Q: The target is a general stress protein from Bacteroidota: MNWIPLTSENQLQEIITGSAEAPVMIFKHSTRCSISSTALSRLERNWNESEMAIKTVYLDLLAYRPVSAQIENLLHVEHQSPQAILIKNGKSIWDGSHYDIQYDAIKKALGK

The starting antibody Fv, numbered sequentially along its heavy (HC) and light (LC) chains, is: VH: QITLKESGPTLVKPTQTLTLTCTVSGFSLYWYAVHWIRQPPGKALEWLGVIDMIGKKQYNAAFMSRLTITKDNSKNQVVLTMNNMDPVDTATYYCARTGEKSFAFAYWGQGTLVTVSS VL: DIQMTQSPSSLSASVGDRVTITCKASQDVVDYLAWYQQKPGKAPKLLIYDASNRATGVPDRFSGSGYGTDFTFTISSLQPEDIATYFCQQTKGQPWTFGQGTKLEIK

In silico complex, binder last:
Amino acid sequence: MNWIPLTSENQLQEIITGSAEAPVMIFKHSTRCSISSTALSRLERNWNESEMAIKTVYLDLLAYRPVSAQIENLLHVEHQSPQAILIKNGKSIWDGSHYDIQYDAIKKALGK
Amino acid sequence: QITLKESGPTLVKPTQTLTLTCTVSGFSLYWYAVHWIRQPPGKALEWLGVIDMIGKKQYNAAFMSRLTITKDNSKNQVVLTMNNMDPVDTATYYCARTGEKSFAFAYWGQGTLVTVSS
Amino acid sequence: DIQMTQSPSSLSASVGDRVTITCKASQDVVDYLAWYQQKPGKAPKLLIYDASNRATGVPDRFSGSGYGTDFTFTISSLQPEDIATYFCQQTKGQPWTFGQGTKLEIK
């Protein structure tokens, strides 16, 4: 997987706007948290890029608290840690936290 | 060296509340979740619940009305409280932690047998 | 809830034999499956995670395979110290659920 780091509120706005062209997945990562690290590892291991041609973006929750707060404000998704949010046409169409963060769930949410 | 150890009473009367303490060493409760799992004699393991790094709890629906998990990060302790004990709750109770790359339980306490009888 | 069913429930074999135990999940668990060894009076010991990866310090005679709903655990050459109950666990999602176990005895 090719992760795009999310580090600013301006970049978040561009990602949300750009989701009209293609779906985007944001992974909100707590870099010191074992559940978050394991969830990320499982997602990376099962990710099939030939089936899933979407942009994958990660947010370091410890480093970028204001960006995390803005995600909740703009997408109307209650904050969880870790959390994956699937964005299409500027709206959240699926989110999962902790053990619900699974490739098959994201694939199903995209109708694939 | 990562260790977990369960402590508490080994005999409980029906209707009483069970309180067990898991004391951990070699890792921090700030960064790792701790699970409670029990095994009735001769039967399969049953997952009871978990408390995560930020204190968020998740419980098995079969037990959630009777179950509370709390922790004290500075004391390296995770506490299981289970109300209204019944003889069918007789089991060995374990606390456990996952490994680094899987949600499988790589580290287990030795377990404590709790007998529920009159 | 994802139910885990093991076969056989008990097994008797000789030292040096190849032993195979199966585990079936009631729903697709991908490769999110673990195998444990439990000796009488002891805590479970993790042997295999993610269907086929040996945990640290686990001898090469222990292996696992499978994907989806059907999983196999193998001991390539049974040793006397392998007397135990073996059970699977799905690691796909909560609630975490376990097989009922396979009791392995030496002839």

A: The structures and binding effects here, however plausible, are computed rather than measured.

Q: Round one swaps LC Asp31 to Gly and LC Tyr32 to Pro. The aspartate forms a salt bridge with target Arg45; the tyrosine rests against target Arg42 and Asn46, hydrogen-bonding to the latter. Is this variant tighter or looser than the start, our reference?

A: Far looser, by prediction, so the reference stays. No reliable bound structure emerges. Losing those side chains probably hurts, and glycine and proline may distort the loop, but the swaps cannot be judged separately.

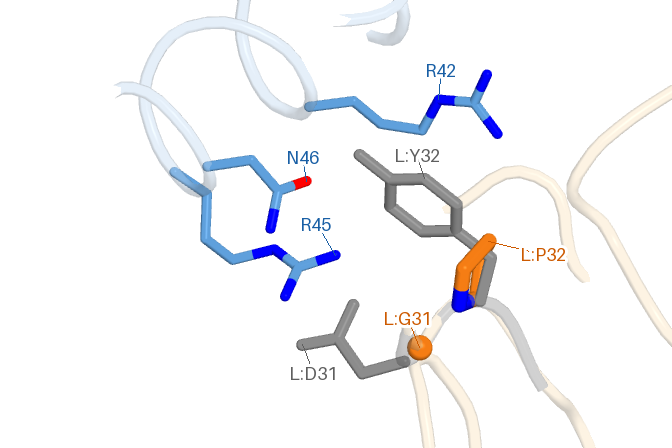
LC Asp31 to Gly and LC Tyr32 to Pro are overlaid on the reference pose, with old side chains gray, new ones orange, and target Arg42, Arg45 and Asn46 blue. In every panel, a dashed line is a polar contact in that particular model; the text follows the consensus of the predictions, so the two can differ.

Q: HC Phe103, in CDR-H3, lies against target Thr38, Arg42 and Tyr99. What happens to binding with HC Phe103 to Asp?

A: Predicted binding decreases, and the swap is dropped. The variant's placement is uncertain, but a small charged group presumably cannot replace a ring spanning the target's helix and loop, even with an arginine nearby.

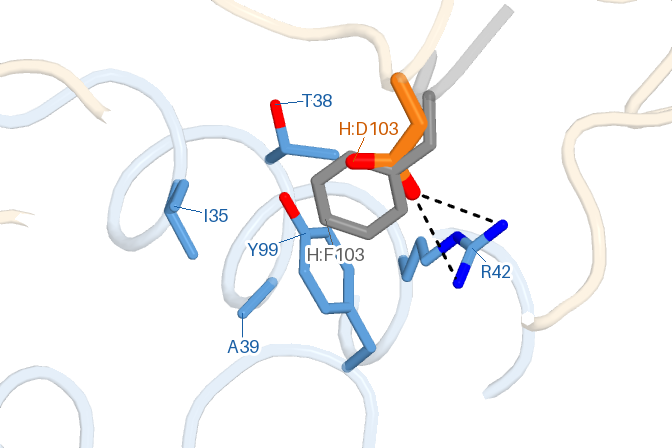
HC Phe103 to Asp is shown with target Ile35, Thr38, Ala39, Arg42 and Tyr99.

Q: HC Met53, in CDR-H2, touches target Cys33 and Ile35. Should HC Met53 to Ile bind worse than the reference?

A: Yes, it is expected to bind worse, so methionine stays. The new contacts cannot be assigned reliably. Isoleucine is also hydrophobic, which suggests that methionine's flexible, unbranched shape matters.

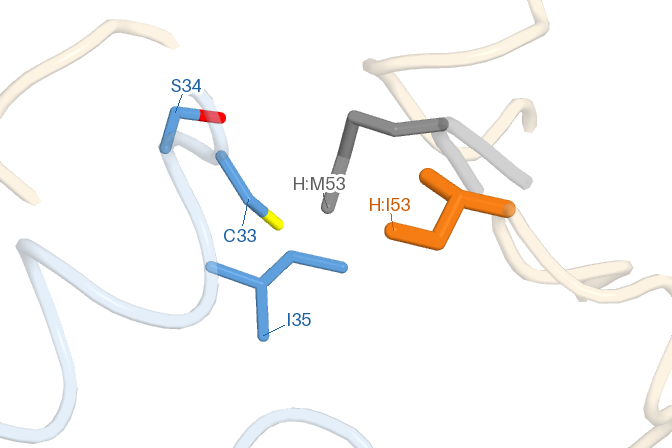
HC Met53 to Ile is shown with target Cys33, Ser34 and Ile35.

Q: HC Trp31, in CDR-H1, leans on target Arg32 and has backbone hydrogen bonds with target Ser34. Does the HC Trp31 to Glu variant retain less affinity?

A: No, it holds more predicted affinity and becomes the reference. Glutamate keeps those contacts and adds a salt bridge to target Arg32. That charge pairing likely outweighs a backbone hydrogen bond lost between HC Glu100 and target Thr38.

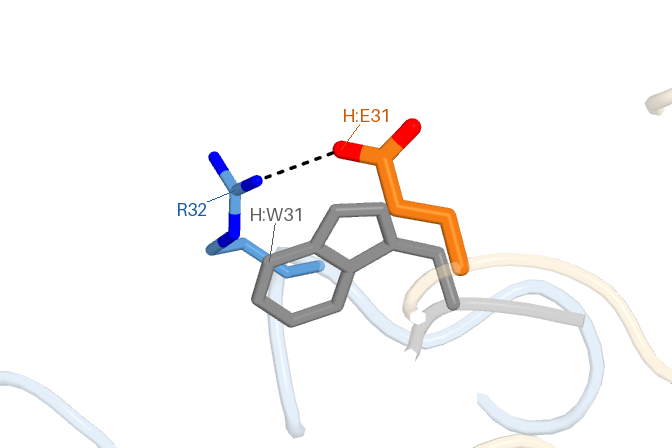
HC Trp31 to Glu is shown with target Arg32.

Q: The next round returns to the methionine against target Cys33 and Ile35. Does HC Met53 to Leu make a weaker binder?

A: Yes, much weaker in the prediction, and the reference stands. There is no trustworthy pose to inspect, but both branched replacements lose ground, so this spot appears to need methionine's slender reach.

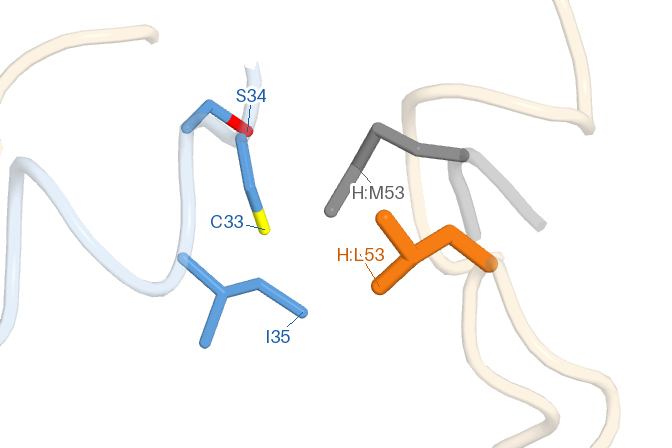
HC Met53 to Leu is shown with target Cys33, Ser34 and Ile35.

Q: HC Tyr32 sits against target Ser34. Is HC Tyr32 to His a favorable swap?

A: It is computed to be about neutral, so tyrosine remains. Histidine keeps the contact and adds a hydrogen bond to the serine. That bond may merely repay the cost of taking polar groups out of water.

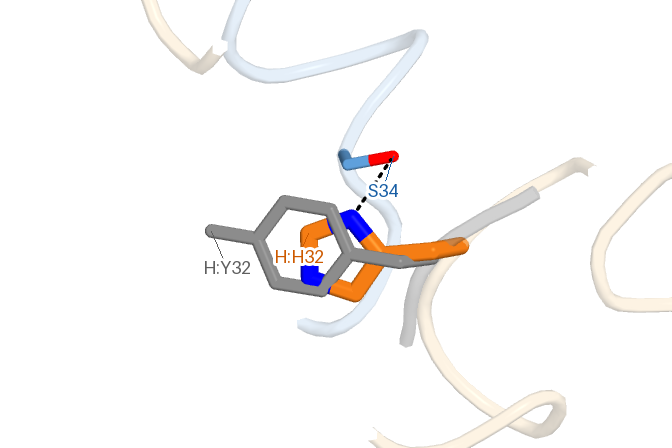
HC Tyr32 to His is shown with target Ser34.

Q: Round seven combines HC Glu31 to Asp with HC Phe103 to Ser. The glutamate pairs with target Arg32 and bonds to target Ser34, while the phenylalanine now touches target Ile35, Thr38, Arg42 and Tyr99. Tighter or looser?

A: Much looser, as modelled, and neither swap is kept. The bound arrangement is unresolved. Losing the ring is a plausible cause, given round two, though the shorter aspartate may also reach target Arg32 less well.

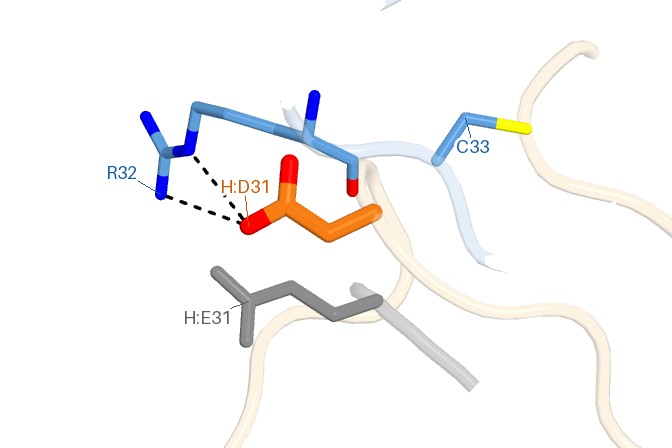
HC Glu31 to Asp is shown with target Arg32 and Cys33.

Q: LC Trp96, in CDR-L3, presses against target Tyr99. What does LC Trp96 to Tyr do to binding?

A: Predicted binding falls sharply, so the reference is unchanged. No dependable structure explains the drop. Tyrosine is still aromatic, so perhaps its hydroxyl is poorly accommodated here.

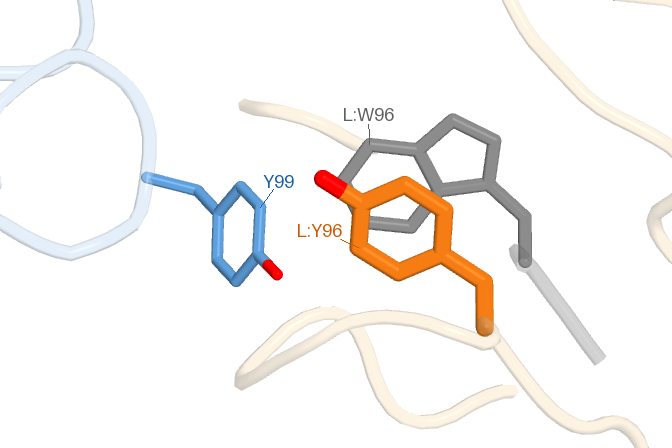
LC Trp96 to Tyr is shown with target Tyr99.

Q: Nearby, LC Gln94 both touches and hydrogen-bonds to target Tyr99. Should LC Gln94 to Leu bind worse?

A: No, it is predicted to bind far better and becomes the reference. Leucine gives up the hydrogen bond but stays against the ring, which probably prefers a nonpolar neighbor.

Elsewhere, HC Lys56 settles against target His98, LC Tyr32 against target Asn46, and LC Lys92 gains a hydrogen bond to target Gln102. HC Glu31 loses its close packing with target Arg32.

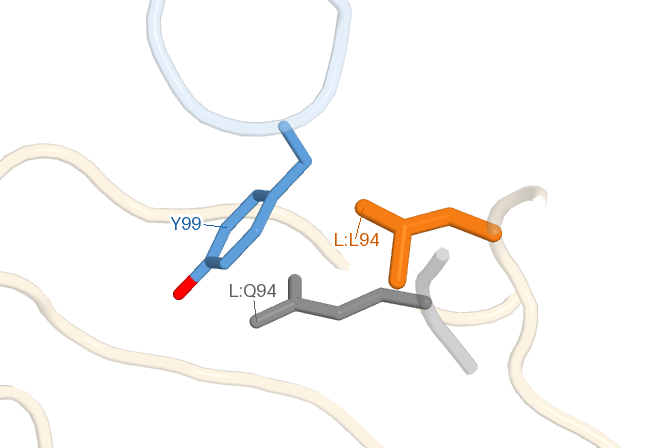
LC Gln94 to Leu is shown with target Tyr99.

Q: Round ten pairs HC Ile54 to Glu with HC Gln58 to Phe in CDR-H2. The isoleucine has no consistent target contact, and the glutamine only grazes target Tyr99. Does this variant retain less affinity?

A: No, its computed affinity is higher, and both swaps enter the reference. HC Phe58 lies against target His98 and Tyr99, while HC Glu54 just brushes target Ser81. LC Lys92 gains a backbone hydrogen bond with target Arg42, and LC Tyr32 loses its packing against target Gln102. The new aromatic contact seems the likelier contributor, but neither swap is tested alone.

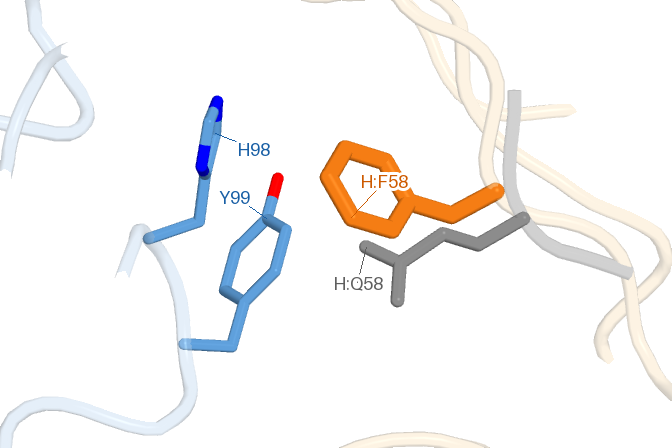
HC Gln58 to Phe is shown with target His98 and Tyr99.

Q: Next come LC Lys92 to Arg and LC Trp96 to Val. The lysine has backbone hydrogen bonds with target Arg42 and Gln102, further bonding and packing with that glutamine, and a salt bridge to target Asp104. The tryptophan still meets target Tyr99. Do these swaps weaken the binder?

A: Yes, it is modelled as weaker, and both are dropped. Arginine reproduces the lysine's contacts, but valine hardly reaches target Tyr99. HC Ala33 now touches target Ile35, HC Glu54 hydrogen-bonds to target Ser81, and LC Asp28 comes near the similarly negative target Asp104. Lost ring packing is the likely cost, perhaps alongside that repulsion, though the arginine cannot be cleared.

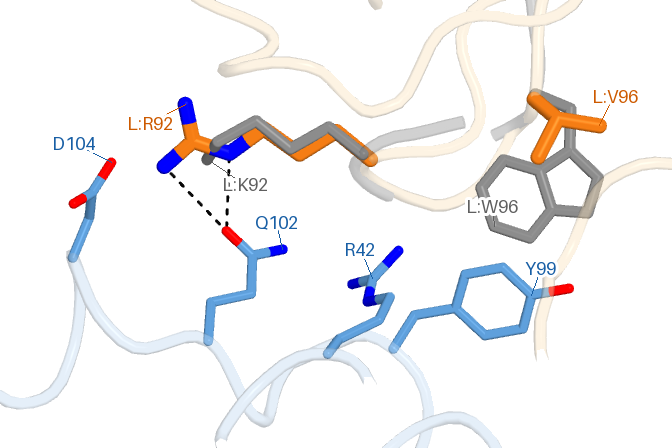
LC Lys92 to Arg and LC Trp96 to Val are shown with target Arg42, Tyr99, Gln102 and Asp104.

Q: LC Leu94 rests on target Tyr99. Is LC Leu94 to Pro favorable?

A: Neither favorable nor harmful, by prediction, so leucine stays. Proline also contacts the ring, although LC Lys92 loses a hydrogen bond to target Gln102. Nonpolar surface seems to matter more here than exact shape.

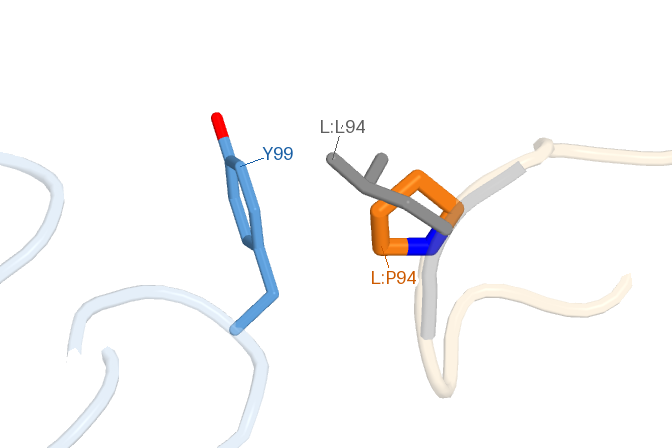
LC Leu94 to Pro is shown with target Tyr99.

Q: HC Phe103 to Lys replaces the ring lying among target Ile35, Thr38, Arg42 and Tyr99. Is that tighter or looser than the reference?

A: Far looser in the prediction, so phenylalanine remains. The variant cannot be placed with confidence. Lysine would probably bring positive charge beside target Arg42 while giving up the broad hydrophobic face that aspartate and serine also lack.

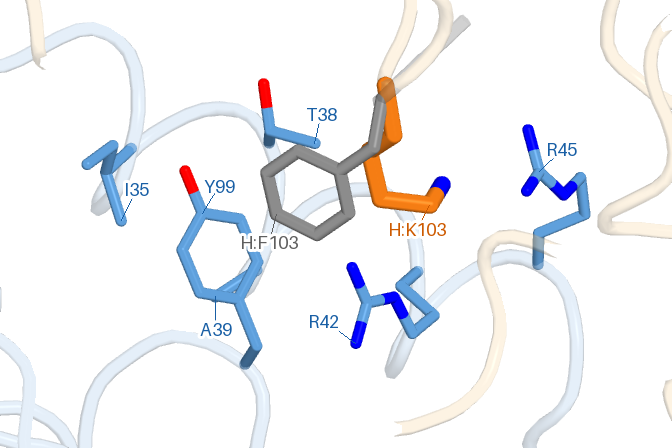
HC Phe103 to Lys is shown with target Ile35, Thr38, Ala39, Arg42, Arg45 and Tyr99.

Q: HC Lys101, in CDR-H3, only skims target Thr38, and LC Trp96 lies against target Tyr99. What happens with HC Lys101 to Leu plus LC Trp96 to Phe?

A: Predicted binding increases, making this the reference. HC Leu101 nestles against target Ser37 and Ser41, and LC Phe96 maintains contact with target Tyr99. HC Asp52 gains packing with target His98, while LC Lys92 loses a hydrogen bond to target Gln102.

Leucine may suit this arginine-bearing helix better than a positive lysine, and phenylalanine offers a ring without tyrosine's hydroxyl. The credit cannot be assigned to either alone.

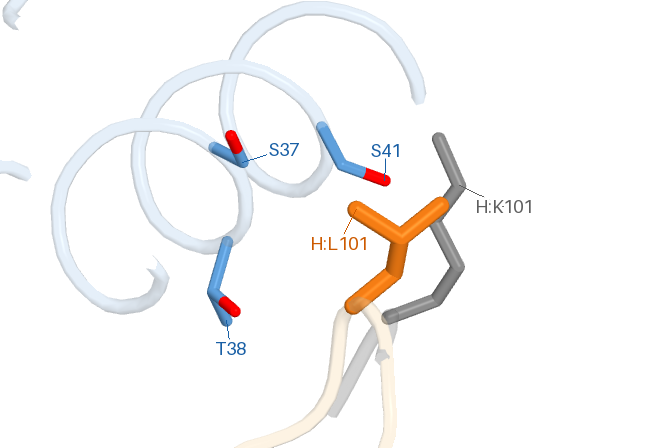
HC Lys101 to Leu is shown with target Ser37, Thr38 and Ser41.

Q: HC Ser102 lightly touches target Thr38, and LC Asp31 forms its salt bridge with target Arg45. Should HC Ser102 to Gly with LC Asp31 to Ile bind worse?

A: Yes, it is expected to bind worse, and neither swap is kept. Glycine makes a backbone hydrogen bond with target Thr38, and HC Met53 gains contact with target Ser34. Isoleucine touches target Arg45 but cannot pair with its charge, and LC Asp50 loses both its packing and its salt bridge there. Stripping that arginine of its acidic partners probably explains the decline, though glycine could also loosen CDR-H3.

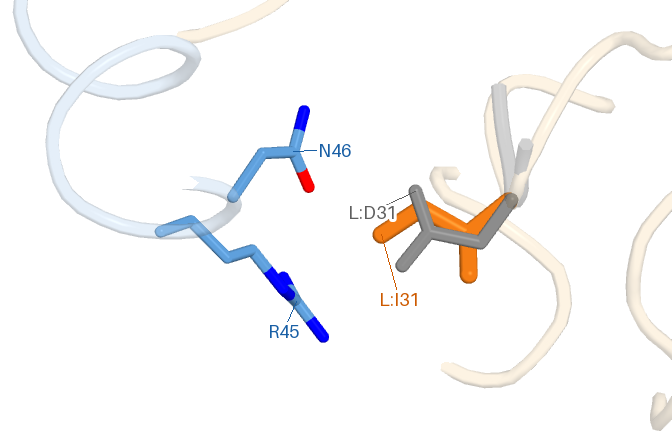
LC Asp31 to Ile is shown with target Arg45 and Asn46.

Q: Which design is best overall?

A: The reference from round fourteen: VH: QITLKESGPTLVKPTQTLTLTCTVSGFSLYEYAVHWIRQPPGKALEWLGVIDMEGKKFYNAAFMSRLTITKDNSKNQVVLTMNNMDPVDTATYYCARTGELSFAFAYWGQGTLVTVSS VL: DIQMTQSPSSLSASVGDRVTITCKASQDVVDYLAWYQQKPGKAPKLLIYDASNRATGVPDRFSGSGYGTDFTFTISSLQPEDIATYFCQQTKGLPFTFGQGTKLEIK

It carries HC Trp31 to Glu, HC Ile54 to Glu, HC Gln58 to Phe, HC Lys101 to Leu, LC Gln94 to Leu and LC Trp96 to Phe. It is predicted to bind far better than the start, with a confidently modelled interface.

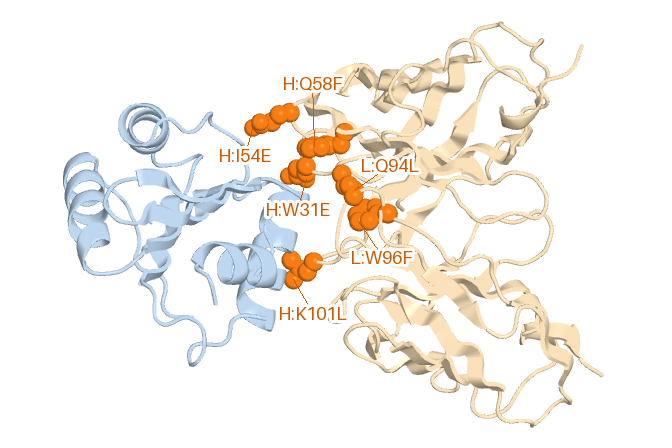
The whole final complex is shown with the target pale blue, the binder pale orange, and side chains that differ from the start as orange spheres.

Q: What does this target want from a binder?

A: The predictions favor nonpolar side chains around target Tyr99: phenylalanine at HC 103, leucine or proline at LC 94, and phenylalanine or tryptophan at LC 96. They also favor unbranched HC Met53 against target Cys33 and Ile35. HC Phe58 beside target His98 and Tyr99, and HC Leu101 on the helix, look useful, though each is supported only by paired swaps.

Among polar contacts, they favor keeping LC Asp31 and LC Asp50 at target Arg45, LC Tyr32 at target Arg42 and Asn46, and LC Lys92 at target Gln102 and Asp104. Glutamate is preferred over tryptophan at HC 31, although the final model retains only its hydrogen bonds with target Ser34, without the salt bridge.

The predictions argue against charge at HC 103, branching at HC 53 and tyrosine at LC 96. Less directly, they discourage small side chains at HC 103 or LC 96, and removing the acid at LC 31.